The nanobody covers a basic, mostly helical face of an archaeal DNA-binding protein from Halococcus, together with a nearby strand and loop edge. Lysines and arginines dominate this surface, with a histidine, a tyrosine and a small threonine-lined patch among them. Both the structures and the outcomes below come from computation, so every statement about binding is a prediction and not a measurement. Residues are numbered sequentially along each chain as shown, not by an antibody numbering scheme.

Target sequence: MSVNDYSDTGDESMLDTPDGPRPLVDLTGFQRDILFVLISLDGSNPSGTDVKRHLRETYGEAINHGRLYQNLRDLVDDGLVEKRPVDGRTNAYRVSPAARDRLESHTAWGECCLLALETEGTGRDGG
Starting nanobody sequence: QVQLAETGGGLVQPGGARTLSCAASESDIYFDVMGWYRQAPGKPRELVAEIEDDGSTEYGDSLKGRFTISRDNAANTVNLQMNNLAPEDTALYYCNALRDSPTGIYDYWGQGTQVTVSS

The predicted pose of the binder on its target:
């Protein structure tokens, strides 16, 4: 058993525990990007085509609508995205509270990984 | 039950032009995306062009500048203007429409219209 699992030594490293930050291992990069786009559009009641447009701008290339909408359906089915009607025809998408927590955990995990790479060499005075 | 009907296919000479049109059987259905795909024998189906409900467009990589997509939301139709046609544009052209409704995402396809470019 690792002696650093619960940070009872004051280590504070979240990478060493099972309840620390975790990457989005069950999502594709495209699905992760959909979640981040929805976060960035929060408050504007984004439709599927709003997400498509934003991804197109971000990727610099066309976004296949079948690929996008299949992934939106998957995210809704998994409880990571919420879909609701807005004005009788237009649907809005929003990241669920659980998915928001998971995005925060993913970014924290990535940040911890980058810091661990820097400290493996000699210490913390590297930039 | 939504059906998409393509028109405008046929034989055209190299360098020629043609407009494909597609109409939905129910004019009061809202489509989030409408578009055109094509498939030549023995090749995978590929995006030609698509247009979103806000007028935003996307085109297949090699088709920009020669093809123009437009839609008429009141008539629930989508059109593809094809210019400077070449033998490599010979294919079965499919109309496509996607509806993102509260109960599901529905993807509709026409039966296709043949465009043949030959001298």
């Amino acid at each position: 058993m690792s002696v650093n699992d619960y940070s009872d030594t004051g280590d504070e490293s979240m990478l060493d525990t099972p309840d620390g930050p975790r990457p989005l291992v069950d999502l594709t990069g495209f699905q992760r990007d959909i979640l981040f786009v929805l976060i960035s559009l929060d408050g504007s009641n984004p439709s599927g085509t709003d997400v498509k447009r934003h991804l197109r701008e971000t990727y610099g290339e066309a976004i296949n609508h079948g690929r996008l909408y299949q992934n939106l359906r998957d995210l809704v089915d998994d409880g990571l995205v919420e879909k609701r009607p807005v004005d009788g025809r237009t649907n809005a998408y929003r990241v669920s509270p659980a998915a928001r927590d998971r995005l925060e955990s993913h970014t924290a995990w990535g940040e911890c990984c980058l810091l661990a790479l820097e400290t493996e060499g000699t210490g913390r005075d590297g930039g | 039950q939504v059906q998409l009907a393509e028109t405008g296919g046929g034989l055209v000479q190299p360098g020629g032009a043609r407009t494909l049109s597609c109409a939905a059987s129910e004019s009061d259905i809202y489509f989030d995306v409408m578009g055109w795909y094509r498939q030549a024998p023995g090749k995978p189906r590929e995006l030609v062009a698509e247009i979103e409900d806000d007028g935003s467009t996307e085109y297949g990589d090699s088709l920009k500048g020669r093809f123009t997509i437009s839609r008429d939301n009141a008539a629930n139709t989508v059109n593809l203007q094809m210019n400077n046609l070449a033998p490599e544009d010979t294919a079965l052209y499919y109309c496509n429409a996607l509806r993102d409704s509260p109960t599901g995402i529905y993807d509709y396809w026409g039966q296709g219209t043949q465009v043949t470019v030959s001298s």

In the starting model, the binder's acidic CDR2 faces the target's Lys52 and Arg56 through Glu50, Glu52 and Glu58. CDR3 supplies Leu98 against the target's His65 and Tyr69, Asp100 in a salt bridge with Lys83, and Ile105 against Tyr69 and Arg73. CDR1 adds Tyr30 at Arg89 and Val33 at His65. Each step below tests a replacement on the template, meaning the best design so far.

The first step places leucine in place of Ile105 in CDR3. The isoleucine rests against the target's Tyr69 and Arg73, and its backbone hydrogen-bonds to Arg73. For the binder carrying Leu105, the association with the target is predicted to be strongly disfavored relative to the template, which stays unchanged. The model gives no dependable placement for the leucine, so new contacts cannot be read. The two side chains are equally greasy and equal in size, so the likely issue is shape.

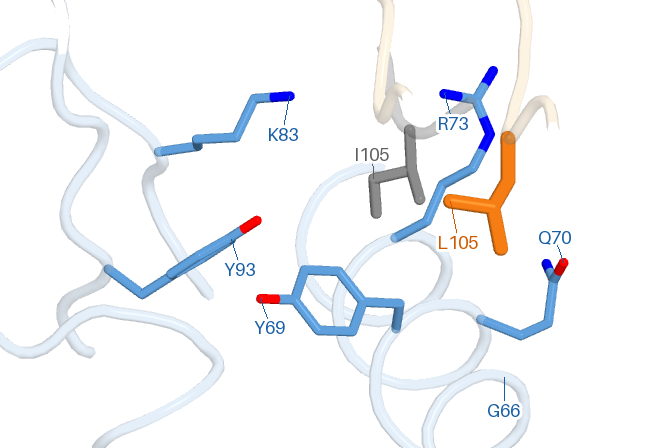
Leucine in place of Ile105 on the binder, with the old side chain in gray, the new one in orange and target residues including Tyr69, Arg73 and Lys83 in blue. The close-ups each come from a single predicted structure, whose polar contacts are dashed; some don't hold up in repeat predictions, and the text doesn't count them.

The next step puts aspartate in place of Arg99, also in CDR3. The arginine has no lasting contact with the target. Following this replacement, the complex is predicted to be more stable, and the aspartate variant becomes the template. Asp99 makes no lasting contact either, so the contacts do not explain the gain. A plausible reason is charge: a positive side chain near a basic surface gives way to a negative one.

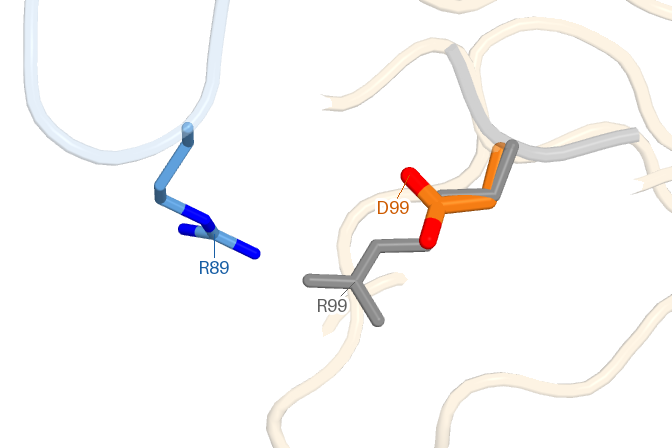
Aspartate in place of Arg99 on the binder, shown with the target's Arg89.

In CDR1, histidine comes in place of Tyr30, which lies against the target's Arg89 and Thr90. What happens to predicted binding is that it stays about where it was, and the template keeps its tyrosine. The histidine side chain still rests on Arg89 and hydrogen-bonds to that residue's backbone, but the contact with Thr90 is gone, as is a hydrogen bond from the binder's Tyr37 to the target's His65. These gains and losses may roughly cancel.

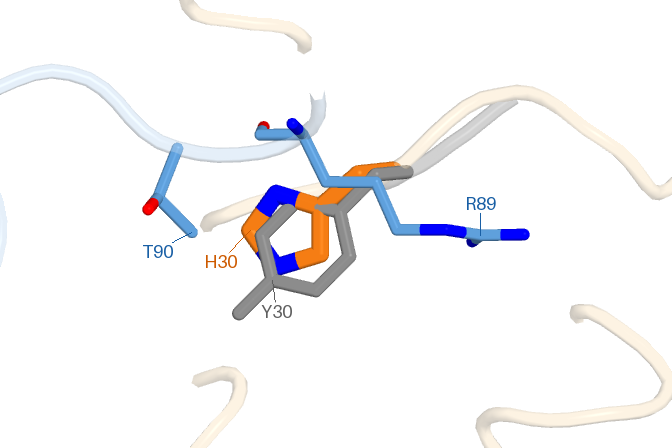
Histidine in place of Tyr30 on the binder, shown with the target's Arg89 and Thr90.

Isoleucine in place of Val33 is the next CDR1 replacement. The valine makes only slight contact with the target's Thr49 and His65. For the binder carrying Ile33, the association with the target is predicted to be favored over the template, and isoleucine is carried forward. It sits firmly against Thr49, Lys52 and His65, although the binder's Glu52 loses its salt bridge with Arg56. The larger hydrophobic side chain probably fills space that valine leaves open.

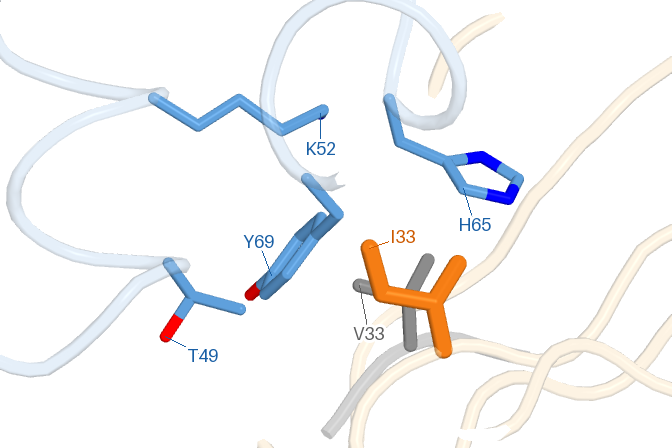
Isoleucine in place of Val33 on the binder, shown with the target's Thr49, Lys52, His65 and Tyr69.

Back in CDR3, glutamate is tried in place of Asp100. This aspartate is heavily engaged: it pairs with the target's Lys83, hydrogen-bonds to Tyr93, lies against Tyr69 and Tyr93, and bonds to Asn91 through its backbone. Following the replacement, the complex is predicted to be much less stable, and Asp100 stays in the template. No reliable placement emerges for the glutamate. Since the charge is unchanged, the longer side chain is the likely problem.

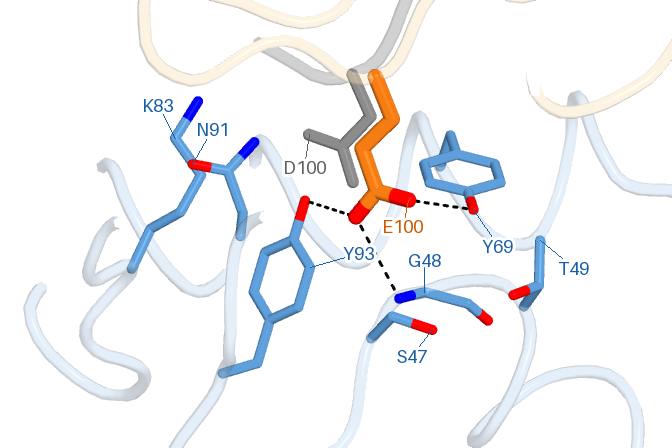
Glutamate in place of Asp100 on the binder, shown with target residues including Tyr69, Lys83, Asn91 and Tyr93.

The neighboring position takes glycine in place of Ser101, whose backbone hydrogen-bonds to the target's Lys83. What happens to predicted binding with this replacement is that it stays essentially put, and the template retains serine. Gly101 keeps the same backbone bond, while the binder's Pro102 loses its contact with Asn91. The serine side chain probably contributes little, since the contact made here belongs to the backbone.

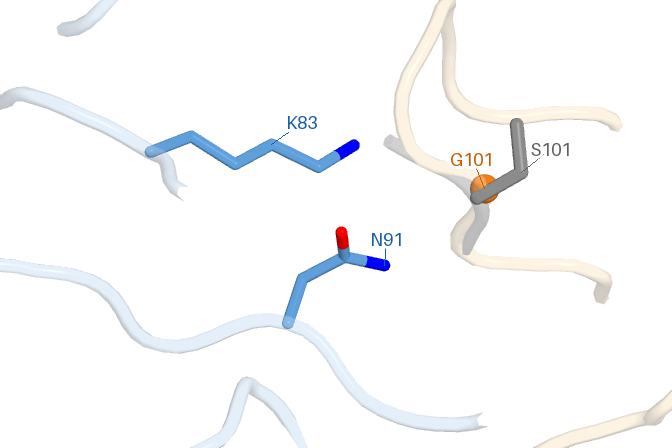
Glycine in place of Ser101 on the binder, shown with the target's Lys83 and Asn91.

Two CDR2 replacements then come together: leucine in place of Glu52 and asparagine in place of Glu58. Glu52 pairs with the target's Lys52 and touches Thr49; Glu58 pairs with Arg56 and touches Ala62. For the binder carrying both, the association with the target is predicted to be favored over the template, and both are carried forward. Leu52 lies across Thr49, Lys52 and Arg53, while Asn58 hydrogen-bonds to Arg56 and rests on Arg56 and Ala62. The binder's Asp53 also gains a salt bridge with Arg53 and a hydrogen bond to Thr49, though Glu50 loses its hydrogen bond to His65. Hydrophobic contact and a neutral polar bond seem able to stand in for two charges, but the shares of the two replacements cannot be separated.

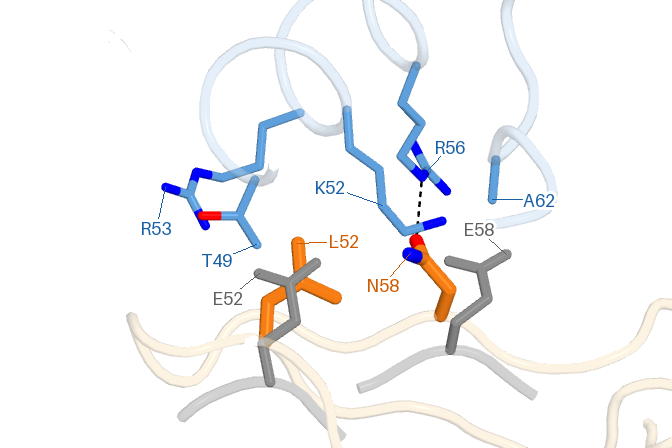
Leucine in place of Glu52 and asparagine in place of Glu58 on the binder, shown with the target's Thr49, Lys52, Arg53, Arg56 and Ala62.

Another pair follows: threonine in place of Ile33 and glycine in place of Asp54. Ile33 rests on the target's Thr49 and Lys52, and Asp54 forms a salt bridge with Arg53. Following these replacements, the complex is predicted to be much less stable, and the template stands. Neither new residue has a trustworthy placement. The pair gives up both hydrophobic surface and a negative charge, and this step alone cannot say which loss matters more.

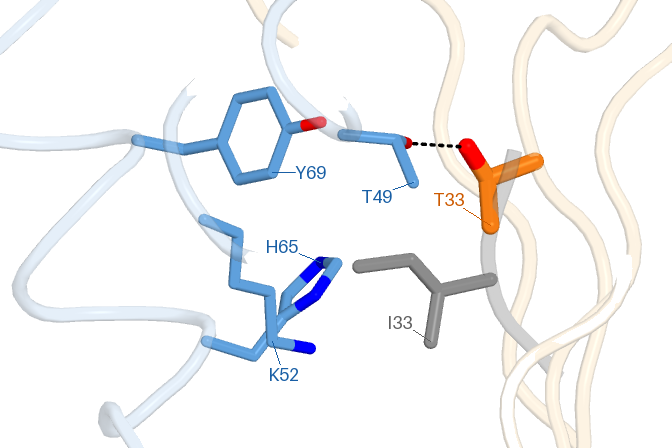
Threonine in place of Ile33 on the binder, shown with the target's Thr49, Lys52, His65 and Tyr69.

In CDR3, isoleucine is placed in place of Leu98, which lies against the target's His65 and Tyr69. What happens to predicted binding is that it goes down, clearly though not drastically, and leucine stays in the template. Ile98 touches the same two residues, so the listed contacts do not account for the loss. A poorer fit of the differently branched side chain is one possibility.

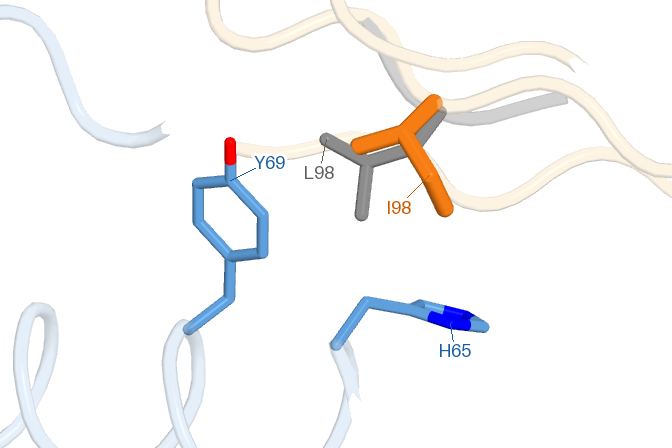
Isoleucine in place of Leu98 on the binder, shown with the target's His65 and Tyr69.

Threonine in place of Ile33 now appears alone, again set against an isoleucine that touches the target's Thr49 and Lys52. For the binder carrying Thr33, the association with the target is predicted to be strongly disfavored relative to the template, which is kept. Thr33 rests on His65 instead. The binder's Tyr37 loses its contacts with His65, and Leu52 loses Arg53. This replacement is therefore harmful on its own, probably because a polar side chain suits this hydrophobic contact poorly; the effect of Gly54 remains unknown.

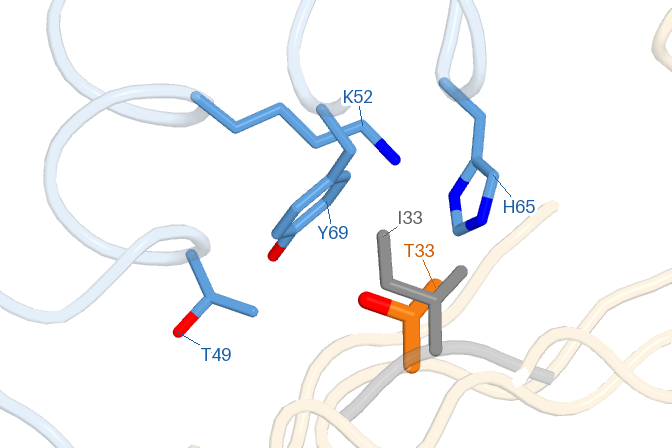
Threonine alone in place of Ile33 on the binder, shown with the target's Thr49, Lys52, His65 and Tyr69.

In CDR2, glycine comes in place of Asp53, which pairs with the target's Arg53 and both touches and hydrogen-bonds to Thr49. Following this replacement, the complex is predicted to be less stable, and the aspartate stays. Gly53 has no lasting contact with the target. Nearby, Leu52 loses Lys52 and Arg53, and Asp54 no longer rests on Arg53. The simplest reading is that a negative charge opposite an arginine has been removed.

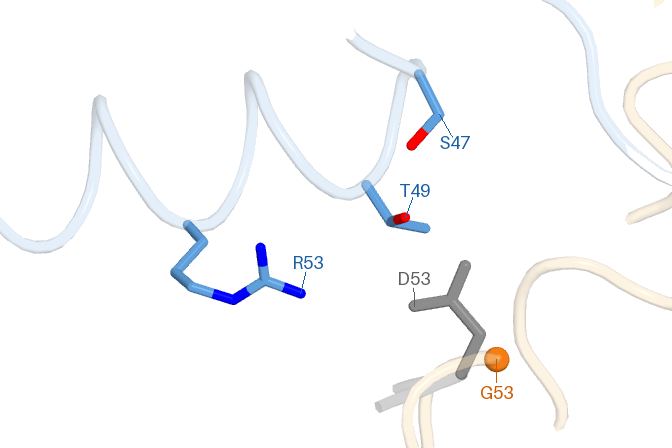
Glycine in place of Asp53 on the binder, shown with the target's Ser47, Thr49 and Arg53.

The next pair is lysine in place of Leu52 and glutamate in place of Asn58. Leu52 covers the target's Thr49, Lys52 and Arg53; Asn58 bonds to Arg56 and touches Ala62. What happens to predicted binding with both is that it goes down sharply, and the template is unchanged. Neither side chain can be placed with confidence. Lysine would bring positive charge toward Lys52 and Arg53, a likely source of repulsion, but the separate effects are not resolved.

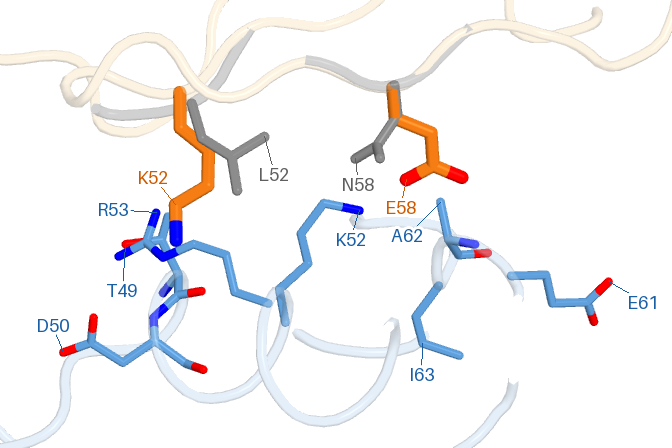
Lysine in place of Leu52 and glutamate in place of Asn58, laid onto the earlier design's pose, with target residues including Thr49, Lys52, Arg53 and Ala62.

Position 33 is tested again with tyrosine in place of Ile33, the residue resting on the target's Thr49 and Lys52. For the binder carrying Tyr33, the association with the target is predicted to be strongly disfavored relative to the template, so isoleucine remains. Tyr33 contacts His65, but Leu52 loses Lys52 and Arg53, and Asp53 loses its salt bridge with Arg53. The bulkier ring probably disturbs the neighboring CDR2 contacts.

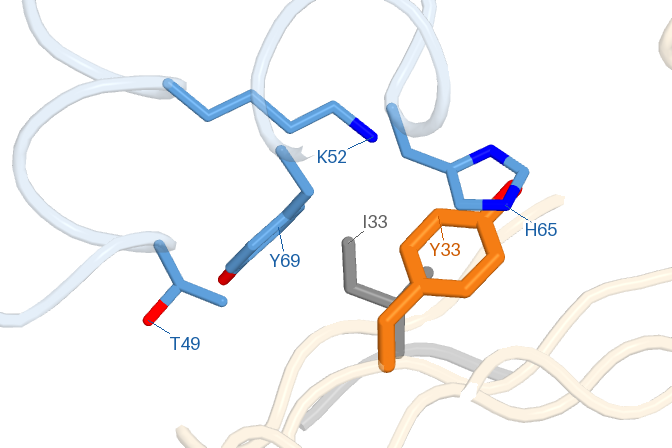
Tyrosine in place of Ile33 on the binder, shown with the target's Thr49, Lys52, His65 and Tyr69.

Alanine in place of Asp32 is then combined with proline in place of Leu52. Asp32 only grazes the target's Thr49 and Tyr69, while Leu52 covers Thr49, Lys52 and Arg53. Following these replacements, the complex is predicted to be much less stable, and neither is kept. Ala32 grazes the same residues as before, but Pro52 reaches only Thr49. Asp53 loses its salt bridge with Arg53, and Asp54 leaves Arg53 and comes near the target's Asp50, a like charge. Glu50 does regain a hydrogen bond to His65. The smaller hydrophobic contact at position 52 may contribute, though the two replacements are not separated.

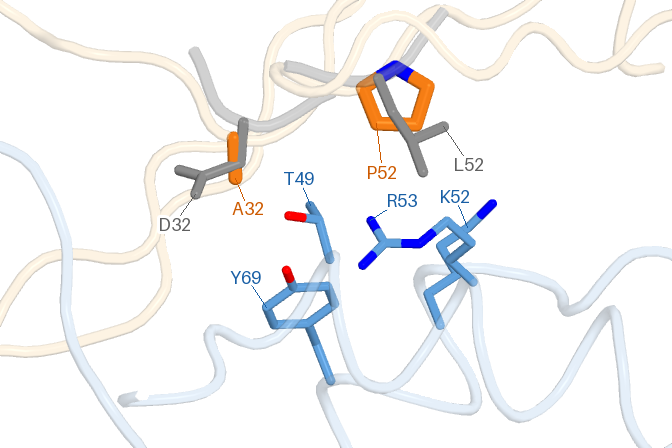
Alanine in place of Asp32 and proline in place of Leu52 on the binder, shown with the target's Thr49, Lys52, Arg53 and Tyr69.

Glutamate in place of Asp54 is a milder change in CDR2. The aspartate forms a salt bridge with the target's Arg53 and rests against it. What happens to predicted binding is that it stays nearly put, and the template keeps aspartate. Glu54 preserves both contacts, while the neighboring Asp53 loses its own salt bridge with Arg53. Keeping the negative charge probably explains why so little changes.

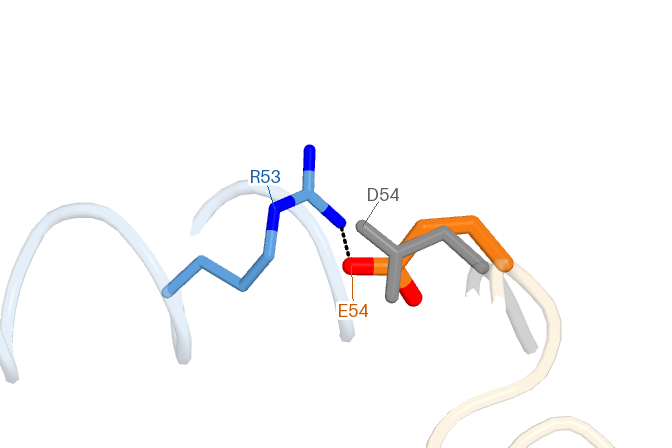
Glutamate in place of Asp54 on the binder, shown with the target's Arg53.

Leucine in place of Tyr30 is paired with proline in place of Asn96. Tyr30 lies against the target's Arg89, and Asn96 makes only marginal contact with His65. For the binder carrying both, the association with the target is predicted to be strongly disfavored relative to the template, which remains as it is. Neither new residue has a reliable placement, so the contacts offer no explanation, and the loss cannot be assigned to one replacement.

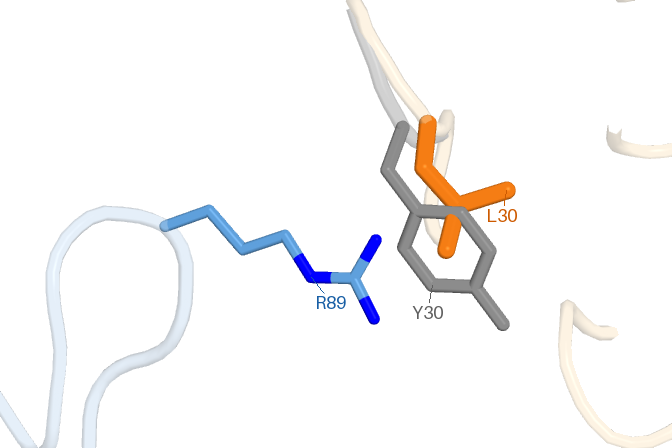
Leucine in place of Tyr30, laid onto the earlier design's pose, with the target's Arg89.

Lysine in place of Leu52 returns, this time with isoleucine in place of Leu98. Leu52 covers the target's Thr49, Lys52 and Arg53, and Leu98 rests on His65 and Tyr69. Following these replacements, the complex is predicted to be much less stable, and both leucines stay. No dependable contacts can be read for either newcomer. Ile98 alone costs less than this pair does, which hints that Lys52 adds harm, plausibly through like charges.

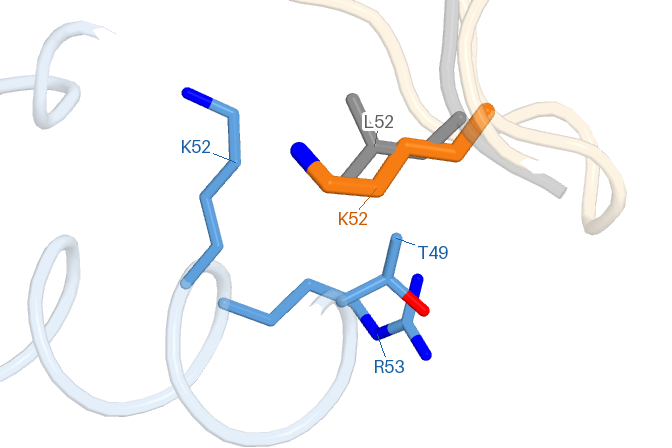
Lysine in place of Leu52, laid onto the earlier design's pose, with the target's Thr49, Lys52 and Arg53.

The overall best design therefore carries Ile33, Leu52, Asn58 and Asp99, and its predicted binding is far better than that of the starting nanobody.

Final nanobody sequence: QVQLAETGGGLVQPGGARTLSCAASESDIYFDIMGWYRQAPGKPRELVAEILDDGSTNYGDSLKGRFTISRDNAANTVNLQMNNLAPEDTALYYCNALDDSPTGIYDYWGQGTQVTVSS

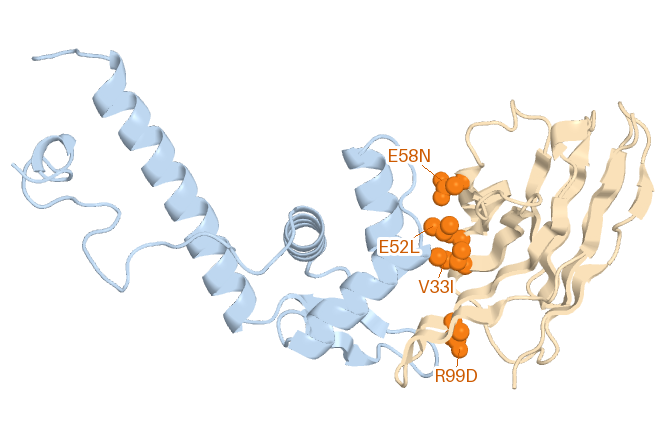
The whole final complex, with the target in pale blue, the binder in pale orange and the side chains that differ from the start as orange spheres.

For this target, the predictions favor a binder that joins a hydrophobic core to well-placed negative charge. At position 33, isoleucine is preferred over valine, threonine and tyrosine, which points to a mid-sized, purely hydrophobic side chain beside the target's Thr49 and Lys52. Leucine at position 52 extends that contact over Arg53. It arrives together with Asn58, so its own share is unproven, and lysine and proline there appear only in pairs that fare much worse.

Acidic residues matter where they meet a basic partner. Asp53 is worth keeping opposite the target's Arg53, and position 54 accepts aspartate or glutamate. Asp100, at Lys83 and Tyr93, appears far stricter, since even glutamate is strongly disfavored. Aspartate is also favored over arginine at position 99, despite having no lasting contact.

In CDR3, Leu98 and Ile105 should keep their exact shapes against Tyr69 and its neighbors. Position 101 is more forgiving, since its contact comes from the backbone, and position 30 accepts tyrosine or histidine near Arg89. The predictions advise against added positive charge near this basic face, polar or oversized residues at position 33, and the assumption that similar side chains are interchangeable in the core.